# A minibinder interface with the Paramecium cyclin-dependent kinases regulatory subunit

The starting design was a 92-residue minibinder that laid three helices against the strands and adjoining loops of its target, the cyclin-dependent kinases regulatory subunit from Paramecium. All structures and outcomes described here were computed, and none was confirmed by experiment.

Target sequence: MEQNLDEKMYAIDQKQKDKFPLTNQISQDFEDDTHIYRIIRLGRESVRLMQEFKWEKKLLKEEEWRRLRVYQRRGWLHYAIFEKEPYVLLFKRKITKNKRS

Starting design: MLEVEVIIEGEKIRIEIDDEKVEKIRKGGGFKSGARFLEYLAEQAKKPDSRKLLKKLIRLKNASEAVEKIADKIDEAVKSGKKFVEVEIEAN

The two are predicted to dock like this:
Amino acid sequence: MEQNLDEKMYAIDQKQKDKFPLTNQISQDFEDDTHIYRIIRLGRESVRLMQEFKWEKKLLKEEEWRRLRVYQRRGWLHYAIFEKEPYVLLFKRKITKNKRS
Amino acid sequence: MLEVEVIIEGEKIRIEIDDEKVEKIRKGGGFKSGARFLEYLAEQAKKPDSRKLLKKLIRLKNASEAVEKIADKIDEAVKSGKKFVEVEIEAN
């Protein structure tokens, strides 16, 4: 039983290498009048952590997505969940300066 | 090239899927997911119509369902040899 579990864990790890990127992938930022937006596709270790924490269906607070090893400046809000693609995180951040006087 | 017309809140927004992407979809690499389509739009955001569509989609409460529907329709259209596809999105 222990040998079989180790083999199953190894096979799962190899499938994750084929399915998920090694590291988190960050899209180009884009913006509207009020926010800057960013898409982050989680890498293998972050996916493993998200599965361990069972966070596939919740909007994450800053401390939570930092625990998933998402490293970005403060102020980013995880604002939307792709239910069928929970390992893709949608972030937005308020634009703090008004270019119109 | 594939032209995609998305209808959101009564507004028609037309974008183009370039020949390189169409060929990848035809060879079985499709978007396969709404998130992949959204990432594609972010890469194309220098184009005004792509940026406009992206801005409308990311503000929808049903954004994940909307982008999945668009991605599926694009993949289907390419596999069927079509040069144009229209997708209507119900805003919530």

Binder helix 2 placed Ala35 and Leu38 on a hydrophobic patch formed by target Ile39, Phe82 and Val88. Nearby, binder Glu39 formed a salt bridge with target Arg41, while binder Ser33 and the backbone of Gly34 and Ala35 hydrogen-bonded to target Glu85. Helix 3 covered target Phe30 with Leu54 and Ile58, and helix 4 met target Phe82 through Ser64 and Val67. Each round mutated the working design, meaning the best design found up to that point.

## Helices 3 and 4 at the target's aromatic residues

In round 1, the I58L and E68L variant was predicted to engage the target more strongly than the starting design did. Binder Leu58 kept the isoleucine's contact with target Phe30 but exchanged target Tyr37 for Leu90. Binder Leu68 gave up a salt bridge to target Lys84 and only grazed Glu85, while binder Ser64 gained hydrogen bonds to the target backbone at Glu83 and Lys84. Leucine, which branches farther from the backbone than isoleucine, may have fitted position 58 better, but the mutations were not tested separately. Both were carried forward.

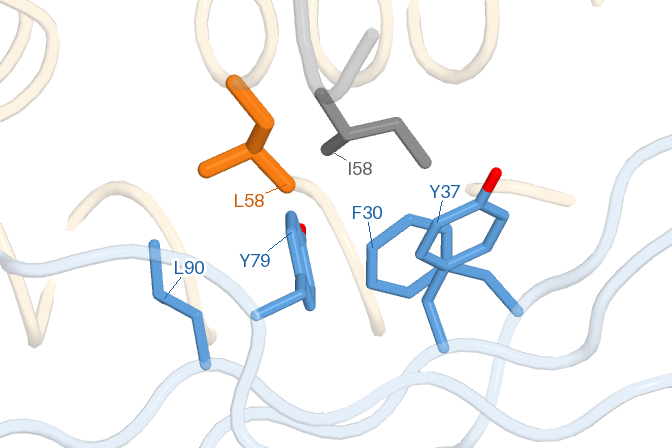
I58L near target Phe30, Tyr37, Tyr79 and Leu90, with the old side chain gray, the new one orange and target residues blue. Throughout, dashed lines are the polar contacts of just the one model drawn; the text goes by what most predictions agree on, which may be fewer bonds.

After S64E in round 2, the binder was expected to hold the target more tightly than the working design did. Binder Glu64 retained the serine's hydrogen bonds to the target backbone and its packing against target Phe82 and Lys84, and added packing against Glu83. The longer side chain may have covered enough of this loop to offset the like charge of target Glu85 nearby. The mutation was kept.

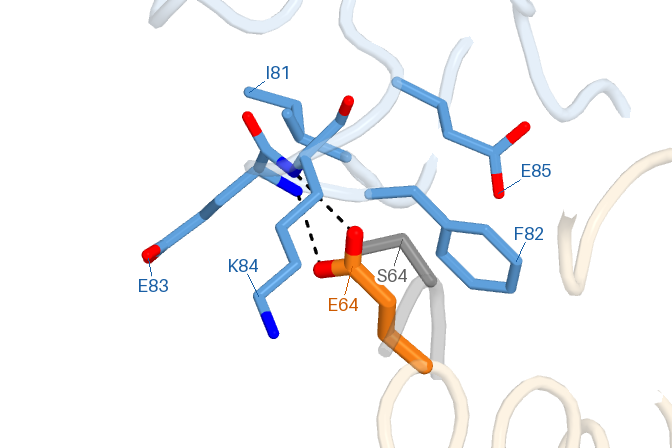
S64E beside the target segment from Ile81 to Glu85.

Round 3 combined E64S with V67L, and the modelled interface was far less stable. The restored binder Ser64 touched target Phe82 and hydrogen-bonded to the backbone of Ile81 instead of Glu83 and Lys84. Binder Leu67, although larger than valine, scarcely reached target Phe82. Undoing the previous gain probably explained part of the loss, and the leucine may also have shifted helix 4. Neither mutation was kept.

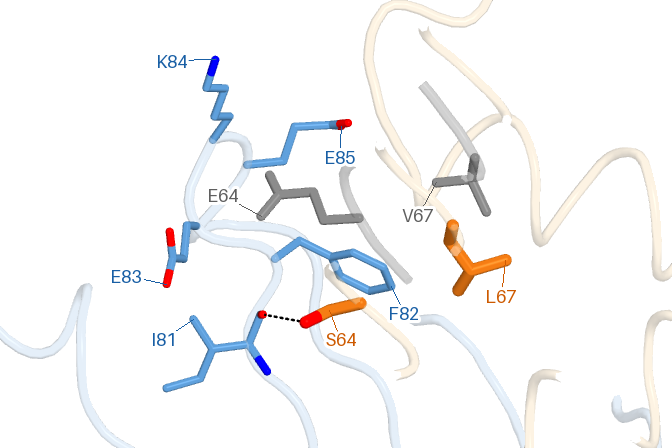
E64S and V67L with target Ile81, Phe82, Glu83 and Lys84.

## Helix 2 and the preceding loop

In round 4, the R36D variant was predicted to engage the target much less strongly than the working design did. Binder Arg36 had lain against target Arg41 despite their like charges, and aspartate turned this pairing into a salt bridge. However, binder Glu39 lost its packing against target Ile39, as did binder Val67 against target Phe82. One interpretation was that the short aspartate achieved its charge pairing at the expense of the surrounding fit. Arg36 was retained.

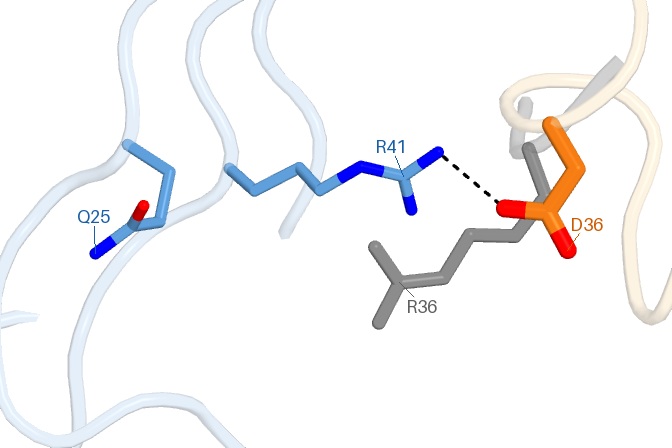
R36D with target Gln25 and Arg41.

After S33H and A35D in round 5, the binder was expected to hold the target far more loosely, and the pair was discarded. Binder Ser33 had hydrogen-bonded to target Glu85, and binder Ala35 had rested on target Val88. The variant could not be placed reliably, so its contacts were unknown. An aspartate between a hydrophobic patch and an acidic residue would plausibly be costly, although the bulkier histidine could also have contributed.

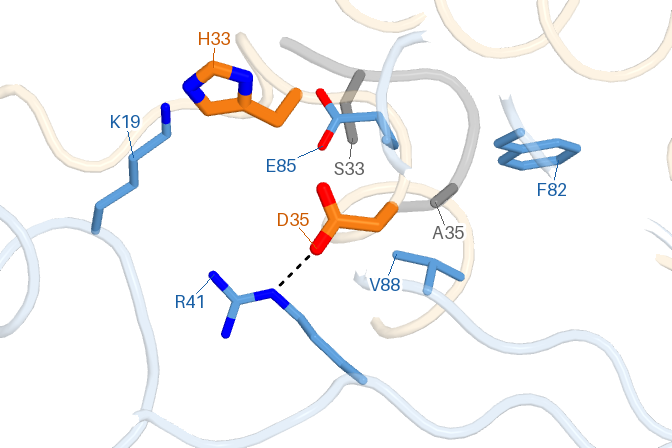
A35D and S33H with target Arg41, Phe82, Glu85 and Val88.

With S33A and E43T in round 6, the computed interface was much less stable. Alanine removed the binder hydroxyl that had bonded to target Glu85, and threonine lost the glancing contact of binder Glu43 with target Gln28. The backbone bonds from binder Gly34 and Ala35 to target Glu85 also disappeared, and a new salt bridge to it from binder Lys32 did not compensate. This suggested that the serine helped seat helix 2, though its effect was not isolated. Both mutations were dropped.

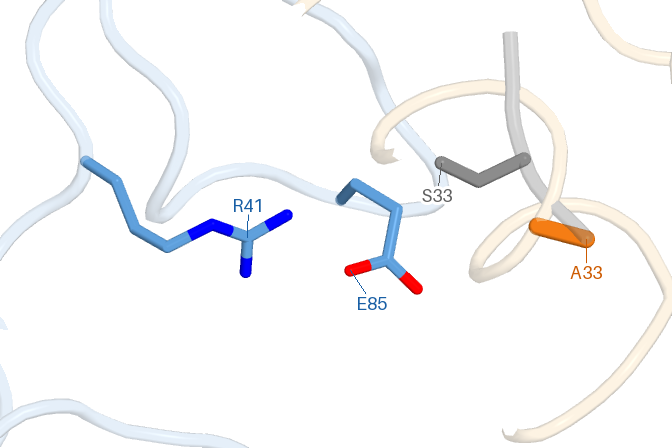
S33A with target Arg41 and Glu85.

## Helix 4 and the charged rim of the interface

In round 7, the E64V and L68E variant was predicted to engage the target more strongly than the working design did. Binder Val64 packed against target Phe82 alone, giving up the glutamate's hydrogen bonds to the target backbone but also removing a negative charge near target Glu85. Binder position 68 returned to glutamate and remained peripheral, brushing target Phe82 and Lys84. Binder Ala35 gained packing against target Phe82 and Glu85, while it and Gly34 lost their backbone bonds to that glutamate. Compact nonpolar contact around the aromatic ring may have outweighed the lost hydrogen bonds. Both mutations entered the working design.

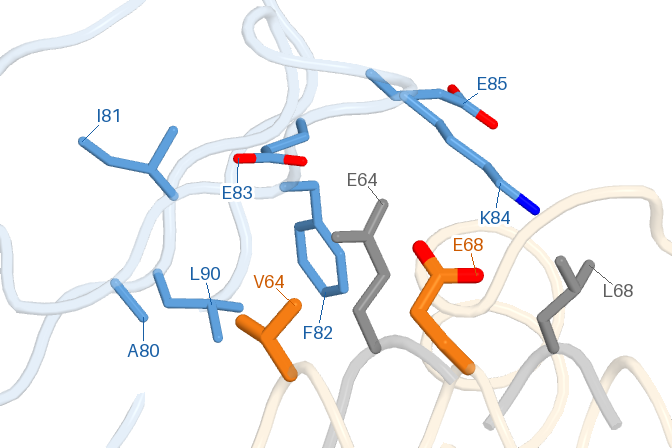
E64V and L68E with target Ala80 through Glu85 and Leu90.

After R59E in round 8, the binder was expected to hold the target far more loosely than the new working design did. Binder Arg59 had only skimmed target Asp32, Asp33 and Tyr37, and the glutamate made no persistent contact. Because charges act at a distance, reversing one beside these aspartates probably replaced attraction with repulsion. Binder Ala42 also lost its backbone bond to target Gln28. The arginine stayed.

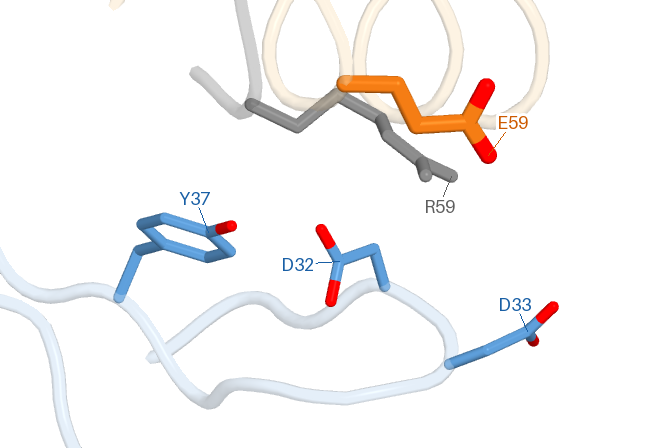
R59E with target Asp32, Asp33 and Tyr37.

Following K55E in round 9, the modelled interface was about as stable as before. Binder Glu55, like the lysine, lay against target Glu31 and hydrogen-bonded to its backbone, and it also reached target Phe30. These contacts apparently depended little on the sign of the charge. With no clear gain, the mutation was not adopted.

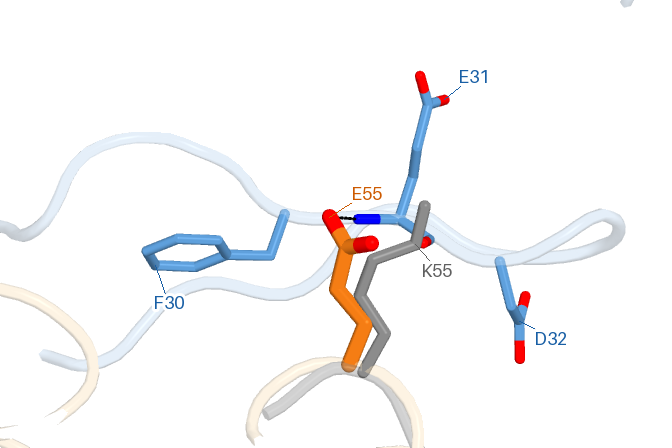
K55E with target Phe30, Glu31 and Asp32.

In round 10, the E39M and R59F variant was predicted to engage the target much less strongly. Binder Met39 touched target Ile39 but could not replace the glutamate's salt bridge to target Arg41. Binder Phe59 settled against target Asp32 and Tyr37 more fully than the arginine had. Each mutation thus traded a complementary charge for packing, and either could have caused the decline. Both were rejected.

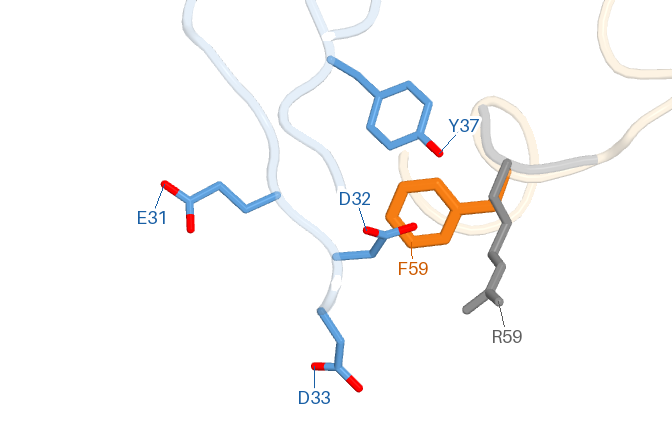
R59F with target Glu31, Asp32, Asp33 and Tyr37.

## The hydrophobic centre and its borders

After R36Y and L58M in round 11, the binder was expected to hold the target more loosely. Binder Tyr36 hydrogen-bonded to target Arg41 but forfeited the salt bridge that the arginine now made with target Glu85. Binder Met58 kept the contact with target Tyr37 and added Phe30 and Leu90, yet lost a backbone bond to Tyr79. Binder Leu38 also moved off target Phe82 and Leu90, so the added contacts may have displaced better ones. The working design was unchanged.

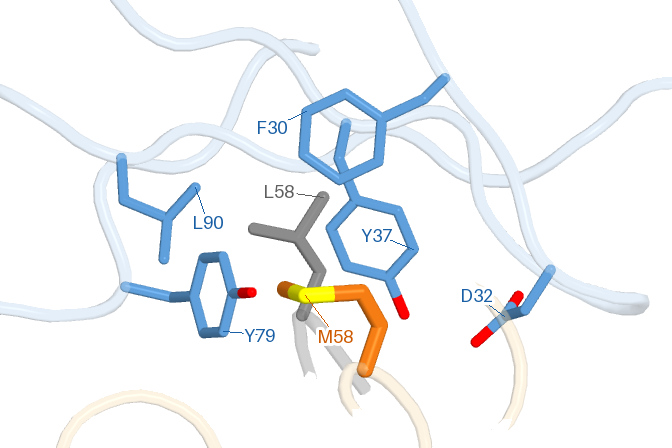
L58M with target Phe30, Tyr37, Tyr79 and Leu90.

Round 12 introduced A35Y and L58E, and the computed interface was far less stable. No dependable bound arrangement emerged. Binder Ala35 had fitted among target Phe82, Glu85 and Val88, where a tyrosine might have been too large. Binder Leu58 had lain against target Tyr37, where a glutamate might have buried an unpaired charge. Neither explanation could be confirmed, and the pair was set aside.

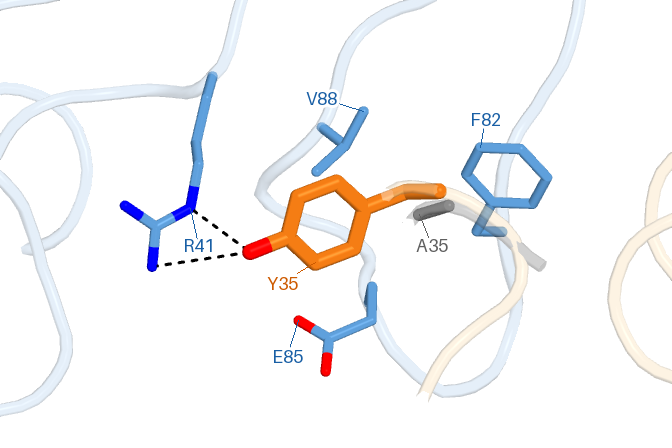
A35Y with target Arg41, Phe82, Glu85 and Val88.

In round 13, the R36Q and R59N variant was predicted to engage the target less strongly. Binder Gln36 made a neutral hydrogen bond to target Glu85 in place of the salt bridge. Binder Asn59 hydrogen-bonded to target Tyr37 but no longer approached Asp32 and Asp33. Removing positive charge from a binder facing acidic loops probably cost more than these bonds returned, and both arginines were retained.

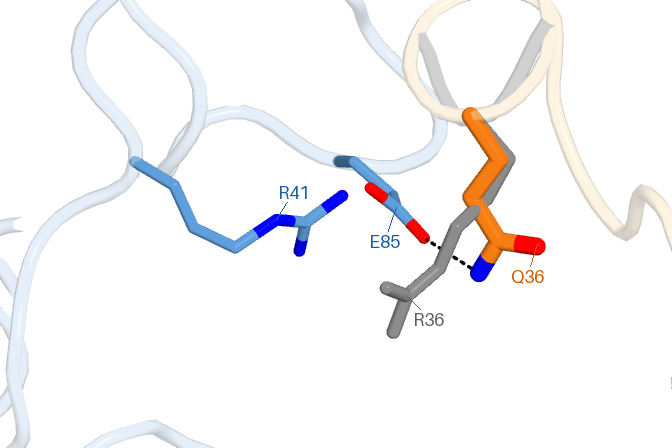
R36Q with target Arg41 and Glu85.

After G34I and V64W in round 14, the binder was expected to hold the target much more loosely. Binder Gly34 had lightly touched target Phe82, and binder Val64 had packed against the same residue. Enlarging both could have crowded the ring, but the variant's position was too uncertain to show this. Neither mutation was carried forward.

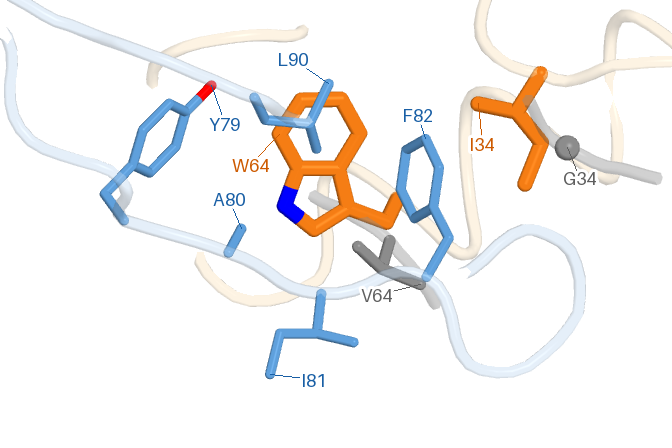
V64W and G34I with target Tyr79 through Phe82 and Leu90.

With L58H and V64M in round 15, the modelled interface was far less stable. Binder His58 stayed against target Tyr37 but lost the backbone bond to Tyr79, while binder Met64 extended from target Phe82 to Leu90. Binder Leu38 lost contact with that leucine, and binder Ala42 separated from target Gln28 and Phe30. A polar ring at position 58 or a longer chain at position 64 may have unseated helix 2. The variant was discarded.

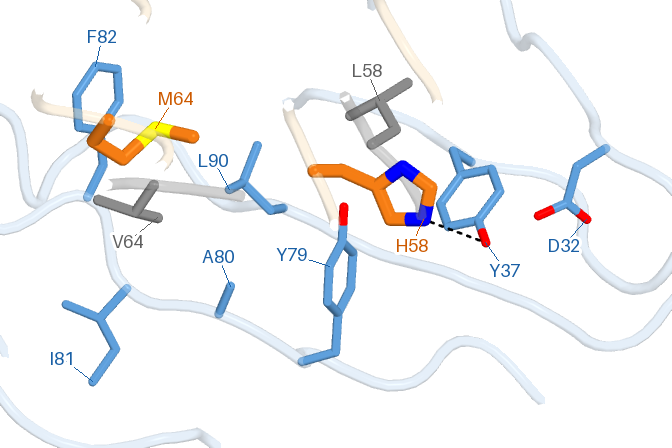
L58H and V64M with target Tyr37, Tyr79, Phe82 and Leu90.

In round 16, the L54M variant was predicted to engage the target about as strongly as the working design did. Binder Met54 preserved the contact with target Phe30 and added Ile39, while binder Leu38 lost contact with target Leu90. The site appeared to accept either hydrophobic side chain, and leucine was retained.

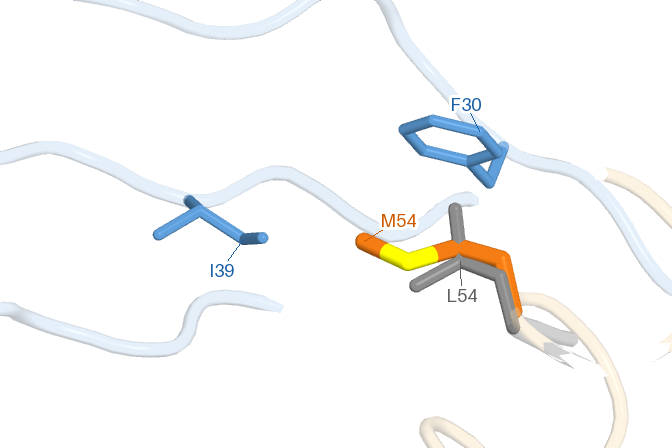
L54M with target Phe30 and Ile39.

After R36Q and E68H in round 17, the binder was expected to hold the target more loosely. Binder Gln36 only grazed target Arg41 and Glu85, and binder His68 lost the glutamate's faint contacts with target Phe82 and Lys84. The missing salt bridge from position 36 was a likely contributor, as in round 13, although glutamine was never tested alone. Both mutations were dropped.

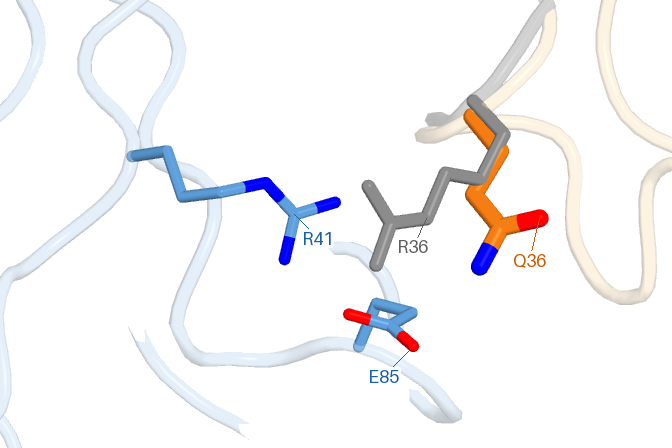
R36Q beside target Arg41 and Glu85.

Round 18 paired G34A with L58P, and the computed interface was much less stable. Binder Ala34 gained packing against target Phe82 and a backbone bond to Glu85. Binder Pro58 still touched target Tyr37 but lost the bond to Tyr79, and binder Lys55 lost its bond to the backbone of target Glu31. Proline lacks the amide hydrogen that a helix normally uses and may have distorted helix 3, though a cost from the alanine could not be excluded. Neither was kept.

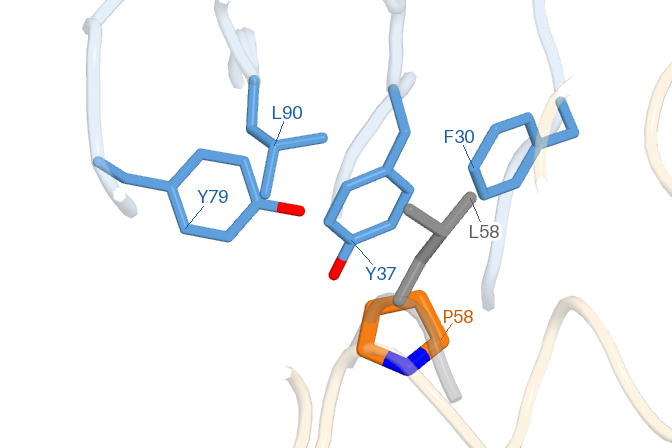
L58P with target Phe30, Tyr37, Tyr79 and Leu90.

## The complete interface

The best design overall was the one obtained in round 7. It differed from the start only by I58L and S64V, yet was predicted to bind far better, with a confidently modelled interface.

Final design: MLEVEVIIEGEKIRIEIDDEKVEKIRKGGGFKSGARFLEYLAEQAKKPDSRKLLKKLLRLKNAVEAVEKIADKIDEAVKSGKKFVEVEIEAN

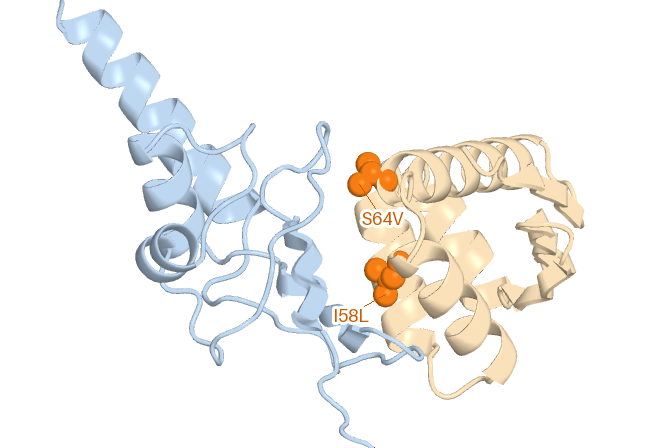
The final complex, with the target pale blue, the binder pale orange and the side chains that differ from the start as orange spheres.

The predictions favored a binder that covered the target's hydrophobic face with small or medium nonpolar side chains. Binder Ala35, Leu38, Val64 and Val67 surrounded target Phe82, binder Ala42, Ala45 and Leu54 covered target Phe30, and binder Leu58 met target Tyr37. Methionine served about equally well at position 54. At the rim, they favored binder Ser33 and Arg36 facing target Glu85, binder Glu39 paired with target Arg41, and binder Arg59 near target Asp32 and Asp33, whereas position 55 accepted either lysine or glutamate.

The clearest changes to avoid were acidic residues at binder positions 36 and 59, each tested alone. Paired mutations also argued, less directly, against bulk at positions 34 and 35, very large residues at 64, polar residues or proline at 58, and removal of the Ser33 hydroxyl or the Glu39 charge. A new salt bridge or additional packing was not enough to improve predicted binding when the surrounding fit or charge balance suffered.